Mutating an antibody against ribosomal protein uL30

An arginine, flanked in its loop by a lysine and an isoleucine, is the landmark of this site on large ribosomal subunit protein uL30 from Micrococcus luteus. The binder is an antibody Fv. Every structure and effect on binding here is a model's prediction, presumably a fair guess, but not a measurement.

Target: MFESTRKNIQPSDATLVITQTRGVTGSKQNHRDTLRSLGLKRIGHQVTRKADAVTVGMVNTVPHLVSVEEVNNG

Starting design: VH: QVQLVQSGAEVKKPGASVKVSCKAFGYTFTEYLIHWVRQAPGQGLEWVGWITPETGLTRYAQKFQGRVTMTRDTSISTAYMELSRLRSDDTAVYYCARQPPDDDVPMDSWGQGTMVTVSS VL: DIQMTQSPSSVSASVGDRVTIACQASQYIEDYLNWYQQRPGKAPQLLIYAVSTLFSGVPSRFSGSGSGTDFTLTINSLQPEDFATYYCQQEGELPFTFGGGTKLEIK

Here is the predicted structure of the unmutated complex.
């Protein structure tokens, strides 16, 4: 099955909800390390982060392993 | 105490649709992923998909893509699964289950199940 | 999709026995393997996750082992409440898939 790769995100004041949607089996070590740094350990894990440059860099390193949704702070 | 309470049994004809609800109690509904898993009578378990209650984002098993719609209403802590164009082989108990967002624990709490019977 | 093969499909055993249930994945899933218990007429309940970690409240007579593609659930000193169906489940890739189940019956 083929899944599309999400486009890169830019730093902003937005809040990101980041969900791991694919497993790490067969992934490069830096992708596995990136998921760990995000706090994502398995499919279905979810973290909420500010869209700062560091977080955006991590998400953009693994666009094929996570889904990202922007959420406005209410 | 954590609890997922599902809507009652449904009897449907082939071609109809069914919508099952799953109301969450005892925890913050938007913090946990909601899975749907089904079990045909006398058979094993089959993952249908999930919904992220915070965002409404869904992921479906390819087998159900185009026939299943998962939604939620965060104001009443309730998730929904709707399955359309029902066939006799959709007869099953449908379970909702939650998954913690940030530890190693998978589906840690399950609803009681909703029997959906599809017969002519 | 990853196929999960459980064996045996059923087993008869007595209270106090040791039972071992096998689960095999059709491809490498590292430690993304969970076990669920389902008593008759009830929803599944999480038993073990990450191959060997007991879920909260699960008795120590349950243990899990294995890695990669071959996994085992072991129940030491069976109790009356352990007579149920057991399912392995992989979460190494979507869709999540379950083994066919192993029904544990009173001999």
């Amino acid at each position: 099955m083929f899944e599309s790769t999400r486009k890169n995100i830019q730093p902003s004041d937005a809040t990101l909800v980041i969900t791991q949607t694919r497993g790490v089996t067969g992934s490069k070590q830096n992708h596995r390390d990136t998921l760990r740094s995000l706090g994502l350990k398995r499919i279905g894990h979810q973290v909420t982060r500010k869209a700062d440059a560091v977080t955006v860099g991590m998400v953009n390193t693994v666009p094929h392993l996570v889904s990202v949704e922007e959420v406005n702070n209410g | 105490q954590v609890q997922l309470v599902q809507s009652g049994a449904e009897v449907k004809k082939p071609g109809a649709s069914v919508k099952v609800s799953c109301k969450a109690f005892g925890y913050t509904f938007t913090e946990y992923l909601i899975h749907w898993v089904r079990q045909a009578p006398g058979q094993g378990l089959e993952w249908v998909g999930w919904i992220t209650p915070e965002t409404g984002l869904t992921r479906y098993a390819q087998k159900f893509q185009g026939r299943v719609t998962m939604t939620r209403d965060t104001s009443i802590s309730t998730a929904y699964m709707e399955l359309s164009r029902l066939r006799s082989d959709d007869t099953a108990v449908y379970y909702c289950a939650r998954q913690p967002p940030d530890d190693d624990v998978p589906m840690d709490s399950w609803g009681q199940g909703t029997m959906v019977t599809v017969s002519s | 999709d990853i196929q999960m093969t459980q064996s045996p499909s059923s087993v008869s055993a007595s209270v106090g026995d040791r039972v071992t249930i096998a689960c095999q994945a059709s491809q490498y899933i590292e430690d993304y393997l969970n076990w669920y218990q389902q008593r008759p007429g009830k929803a599944p309940q999480l038993l073990i996750y990450a191959v060997s970690t007991l879920f909260s409240g699960v008795p120590s007579r349950f243990s899990g082992s294995g890695s990669g593609t071959d996994f085992t659930l072991t129940i030491n000193s069976l109790q009356p409440e352990d007579f149920a169906t057991y399912y392995c489940q992989q979460e190494g890739e979507l869709p999540f898939t379950f083994g066919g189940g192993t029904k544990l019956e009173i001999k």

Binder residues are marked HC (heavy chain) or LC (light chain), and unmarked residues belong to the target. Numbering runs sequentially along each chain, with no antibody scheme applied.

At the start, the landmark arginine, R42, meets LC Y32 and LC E91, while I43 lies against LC L94, LC F96 and HC W50. CDR-H3 runs along the target strand from G44 to Q46, and CDR-H2 reaches T21, E69 and E3.

What does LC F96→L do in CDR-L3?

Result: It is predicted to be tolerated, and the starting design remains the running best. The phenylalanine rests against I43. The model cannot place the leucine reliably, so whether it supplies a similar hydrophobic contact is unclear.

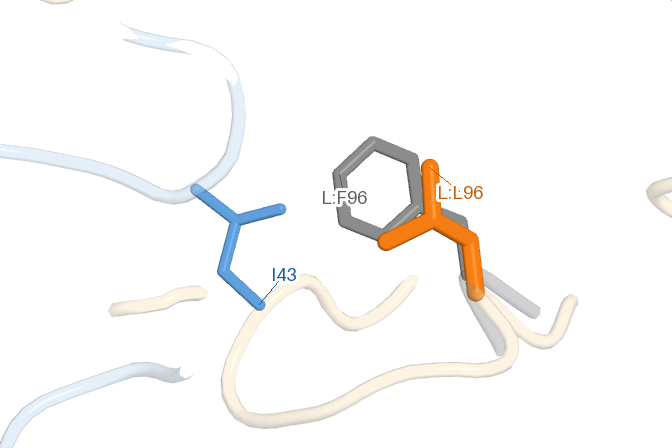
LC F96→L beside I43, with the old side chain gray, the new one orange and target residues blue. Only one of the repeated predictions is pictured each time, with dashes for its possible hydrogen bonds; only those that persist from model to model count as bonds in the text.

How does HC P101→T, in CDR-H3, fare?

Result: Predicted affinity is higher, and this mutant becomes the running best. Threonine keeps the main-chain hydrogen bond with Q46 and also nestles against that residue, while HC R59 gains a hydrogen bond to T21. Removing proline's rigid ring may let the loop settle better along the target strand.

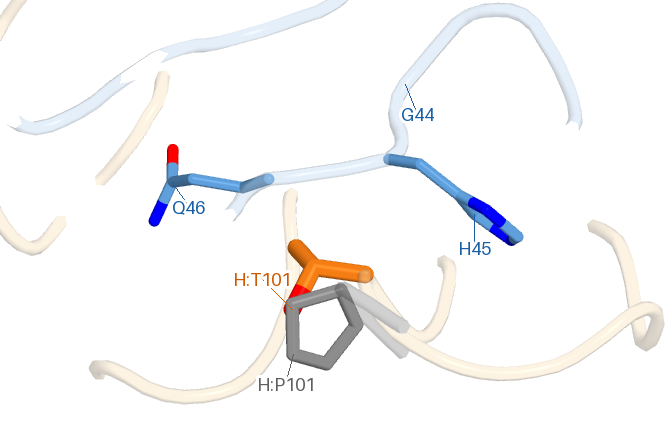
HC P101→T with target G44, H45 and Q46.

What follows from HC T55→N in CDR-H2?

Result: The mutant underperforms the running best in silico. Threonine lies against V17 and E69, whereas asparagine leaves both to hydrogen-bond with Q46. That polar link apparently does not repay the lost fit, even though neighbouring binder residues pick up contacts.

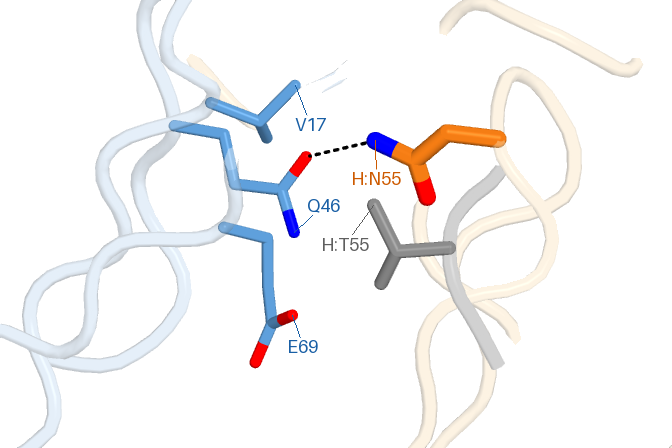
HC T55→N with target V17, Q46 and E69.

Does HC T101→L, in CDR-H3, change anything?

Result: Predicted affinity is about level, so threonine stays. Leucine makes the same main-chain hydrogen bond and likewise leans on Q46, which suggests that threonine's hydroxyl is dispensable.

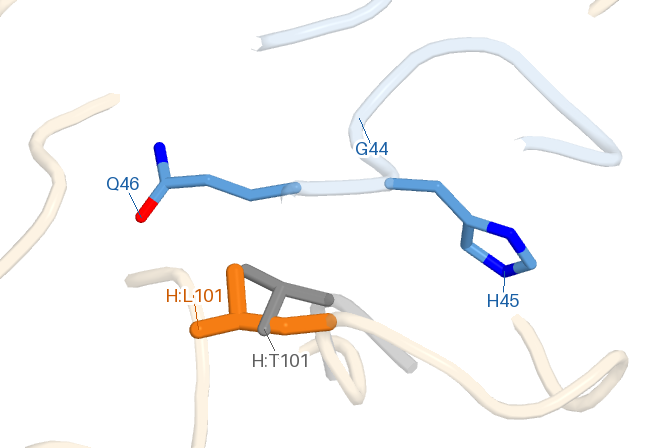
HC T101→L with target G44, H45 and Q46.

What about the next loop position, with HC D102→T?

Result: There is a slight predicted gain, and the mutation is carried forward. Aspartate only grazes H45, and threonine only grazes H45 and Q46, so direct contacts explain little. Nearby, HC D104 gains a salt bridge with K41, so the benefit may be indirect.

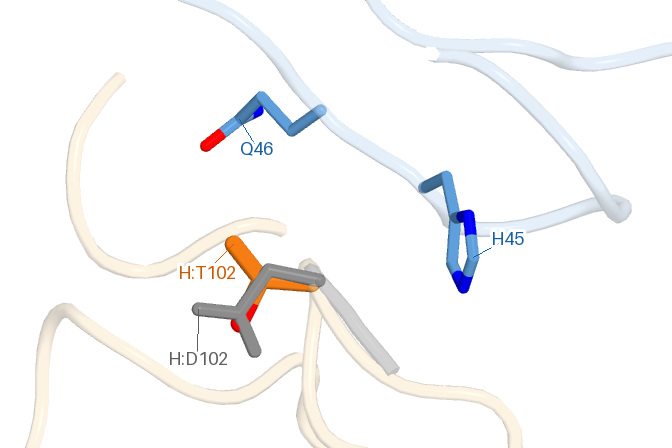
HC D102→T with target H45 and Q46.

How does CDR-L1 respond to LC E30→W?

Result: The mutation is predicted to be damaging. Glutamate hydrogen-bonds to T25 and forms a salt bridge with R32, on a target helix. Tryptophan gives up both and merely brushes V24 and T25, so its large ring seems to offer little in exchange.

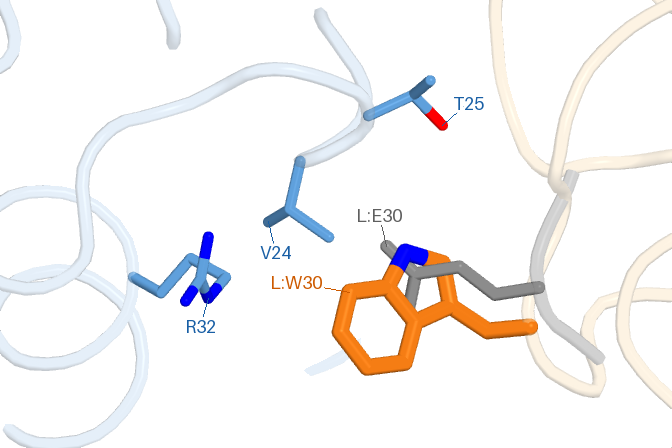
LC E30→W with target V24, T25 and R32.

What is the effect of LC L94→E in CDR-L3?

Result: Predicted affinity is slightly lower. Both side chains sit against I43, but a charged carboxylate is probably a poorer neighbour than leucine for this hydrophobic residue.

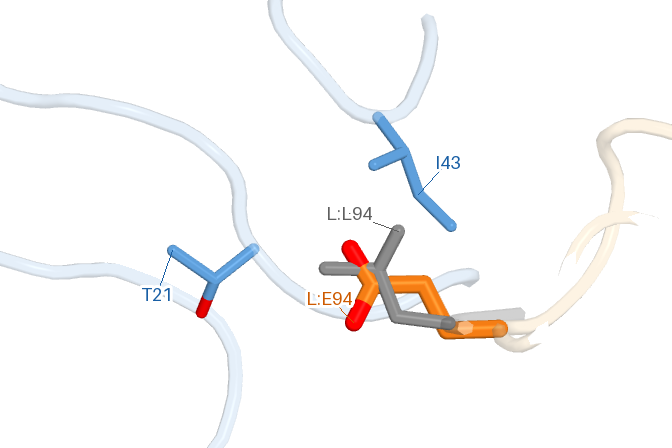
LC L94→E with target T21 and I43.

And LC E91→Y, in the same loop?

Result: This is a predicted loss. Tyrosine still touches R42 but cannot reproduce glutamate's salt bridge to it. The links from HC Q99 to I43 and from HC D104 to K41 also disappear. The arginine appears to favor an opposite charge here over an aromatic surface.

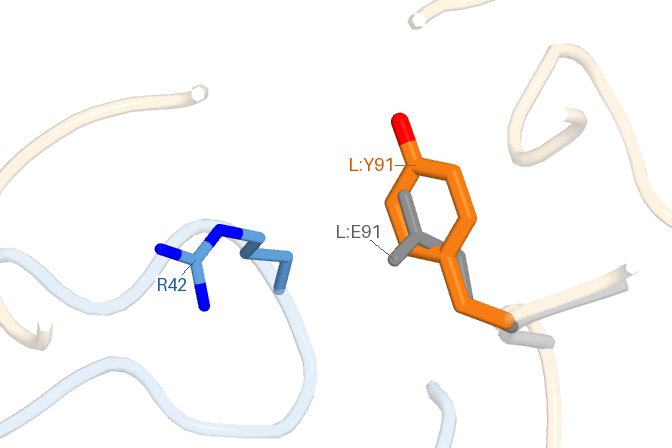
LC E91→Y with target R42.

What happens with LC N34→Y in CDR-L1?

Result: It underperforms in silico. Asparagine scarcely reaches R42, while tyrosine hydrogen-bonds to it, but the salt bridge between LC E91 and R42 is lost. The new bond plausibly comes at the price of a more valuable one.

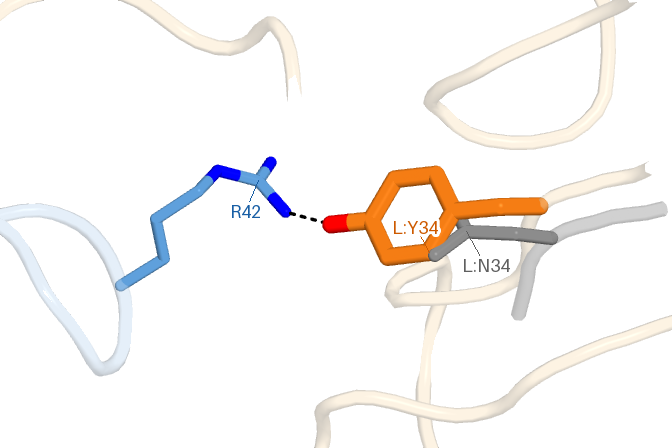
LC N34→Y with target R42.

How does HC D104→Y, in CDR-H3, compare with the running best?

Result: Predicted affinity is lower. Aspartate has a salt bridge with K41 and a backbone hydrogen bond with R42. Tyrosine lies along K41 and hydrogen-bonds to it, but keeps neither original link. A neutral ring seems an inadequate substitute for an acid beside this basic loop.

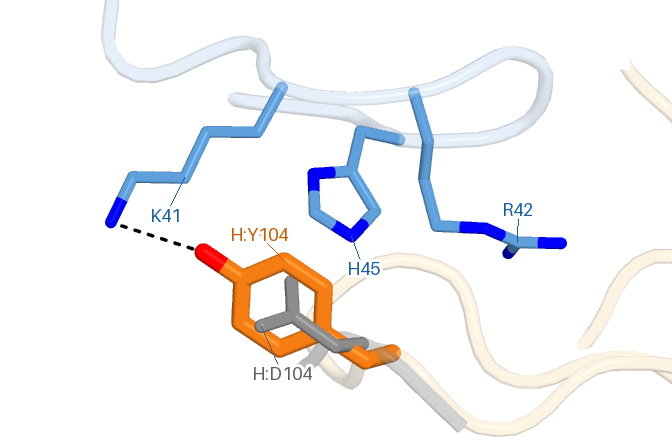
HC D104→Y with target K41, R42 and H45.

What does HC T101→S do in that same CDR?

Result: It is predicted to be tolerated, with no advantage over threonine, which stays. Serine retains the main-chain hydrogen bond to Q46 without the accompanying packing. This suggests that the earlier gain here owed more to replacing proline than to side-chain contact.

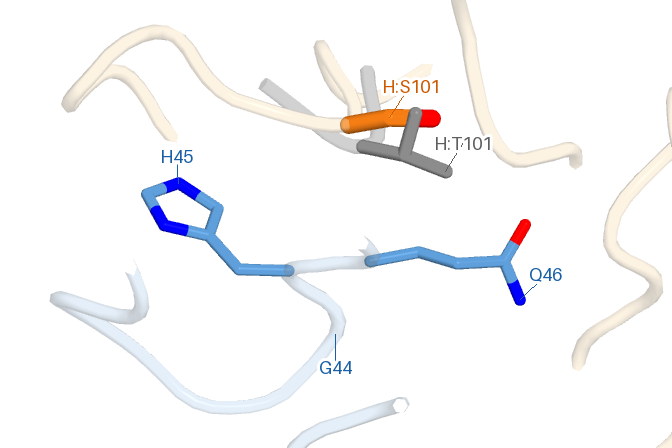
HC T101→S with target G44, H45 and Q46.

What comes of LC E30→Y in CDR-L1?

Result: Predicted affinity is essentially unchanged, and glutamate is kept. Tyrosine loses the salt bridge, yet it hydrogen-bonds to R32 and spreads against V24, T25 and R32. Unlike tryptophan, it stays engaged with that arginine, which may be why the two aromatics fare differently.

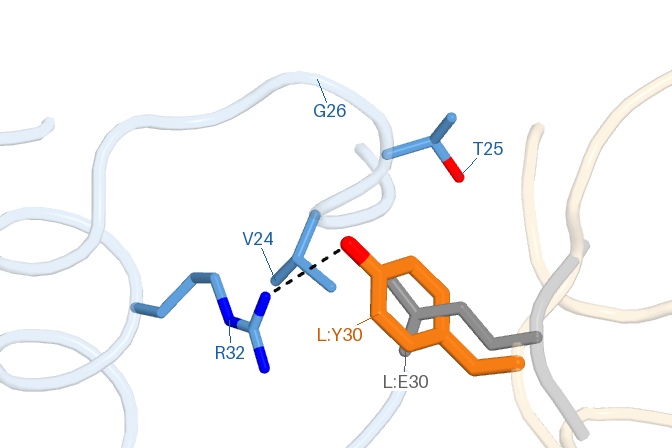
LC E30→Y with target V24, T25, G26 and R32.

Two positions along, how does LC Y32→L fare?

Result: The mutation is predicted to be damaging. Tyrosine lies against R42 and hydrogen-bonds to the backbone of K41, while leucine makes no lasting contact with the target. It presumably lacks both the reach and the hydroxyl for that double role.

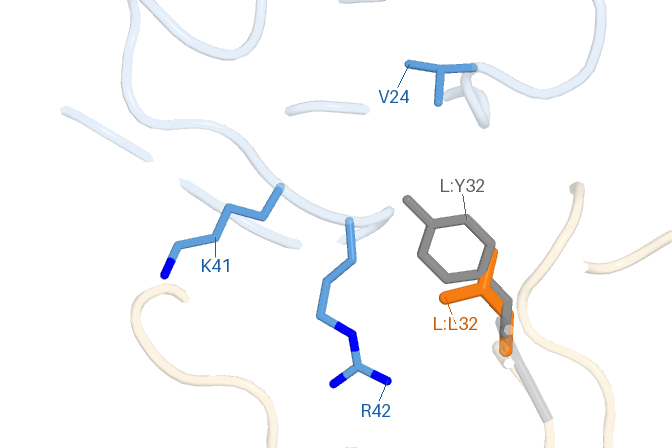
LC Y32→L with target V24, K41 and R42.

Back in CDR-H3, what about HC T101→I?

Result: The mutant matches the running best in silico and is not adopted. Isoleucine preserves both the main-chain hydrogen bond and the packing with Q46. Since threonine, leucine, serine and isoleucine perform alike, the position appears to work mainly through its backbone.

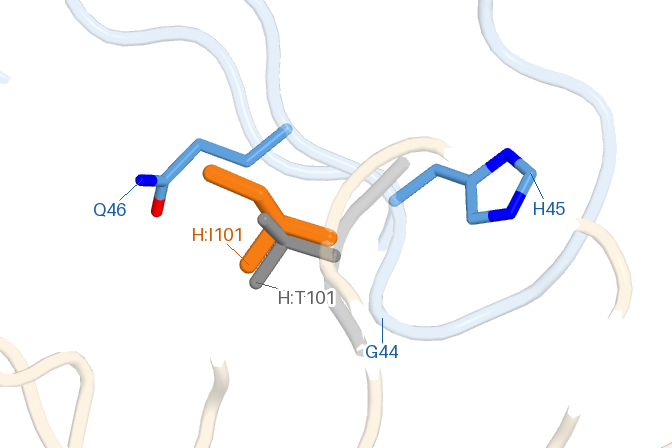
HC T101→I with target G44, H45 and Q46.

What is the effect of HC Q99→S, earlier in that loop?

Result: It brings a slight predicted loss. Glutamine hydrogen-bonds to the backbone of I43, whereas serine, probably too short, finds no stable partner on the target. The salt bridges from HC D104 to K41 and from LC E91 to R42 vanish too, which may contribute.

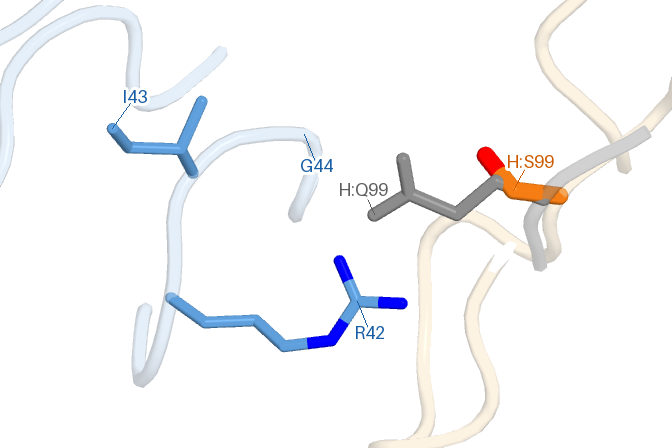
HC Q99→S with target R42, I43 and G44.

How does CDR-H2 respond to HC E54→F?

Result: Predicted affinity is far higher, making this mutant the running best. Glutamate only skims Q46, while phenylalanine settles onto V17. Around it, HC W50 shifts from I43 and G44 to T19, HC L57 also meets T19, and HC T55 gains a hydrogen bond to E69. Covering the hydrophobic valine, together with this reseating on the target's strands, is the likely reason.

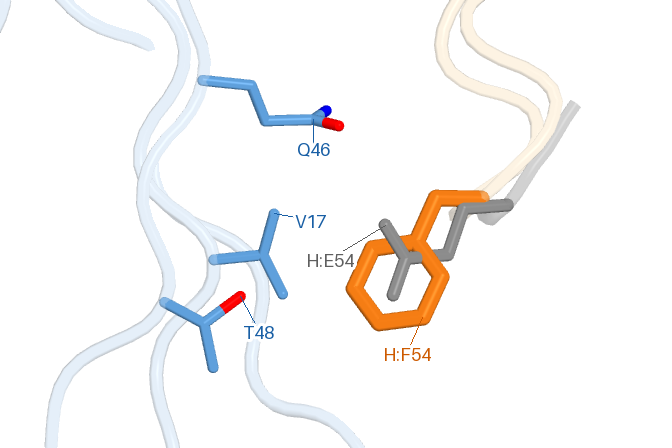
HC E54→F with target V17, Q46 and T48.

The best design overall carries HC P101→T + HC D102→T + HC E54→F. It far outperforms the start in silico, and its interface is modelled with confidence.

Final design: VH: QVQLVQSGAEVKKPGASVKVSCKAFGYTFTEYLIHWVRQAPGQGLEWVGWITPFTGLTRYAQKFQGRVTMTRDTSISTAYMELSRLRSDDTAVYYCARQPTTDDVPMDSWGQGTMVTVSS VL: DIQMTQSPSSVSASVGDRVTIACQASQYIEDYLNWYQQRPGKAPQLLIYAVSTLFSGVPSRFSGSGSGTDFTLTINSLQPEDFATYYCQQEGELPFTFGGGTKLEIK

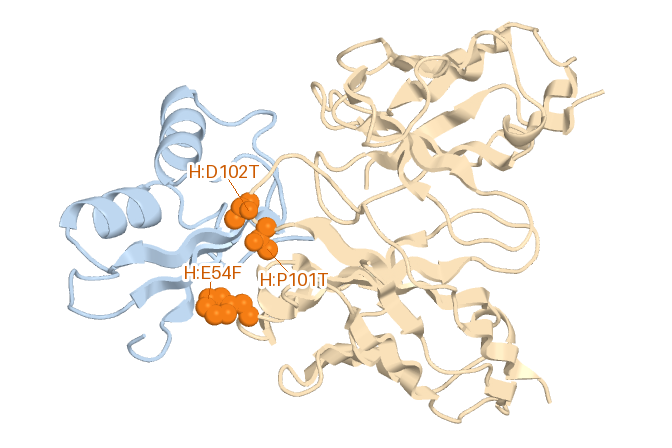
The final complex, with the target pale blue, the binder pale orange and the side chains that differ from the start as orange spheres.

What does this target want from a binder? At its basic loop, the predictions favor acids: HC D104 pairs with K41 and R42 in the final model, and LC E91 with R42. They also favor side chains that can hydrogen-bond to that loop's backbone, as LC Y32 and HC Q99 do, and, mildly, a hydrophobic LC L94 against I43. LC position 30 does best with a residue that engages R32, either glutamate or tyrosine.

On the target's strands, the predictions favor close packing, with the hydrophobic ring of HC F54 over V17 and HC T55 beside it. HC position 101 pairs its backbone with Q46 and accepts several side chains, with proline the poorest tried. The changes to avoid are tyrosines in place of the acids facing K41 and R42, bulk at LC N34, a negative charge against I43, and shorter side chains where the target's backbone must be reached.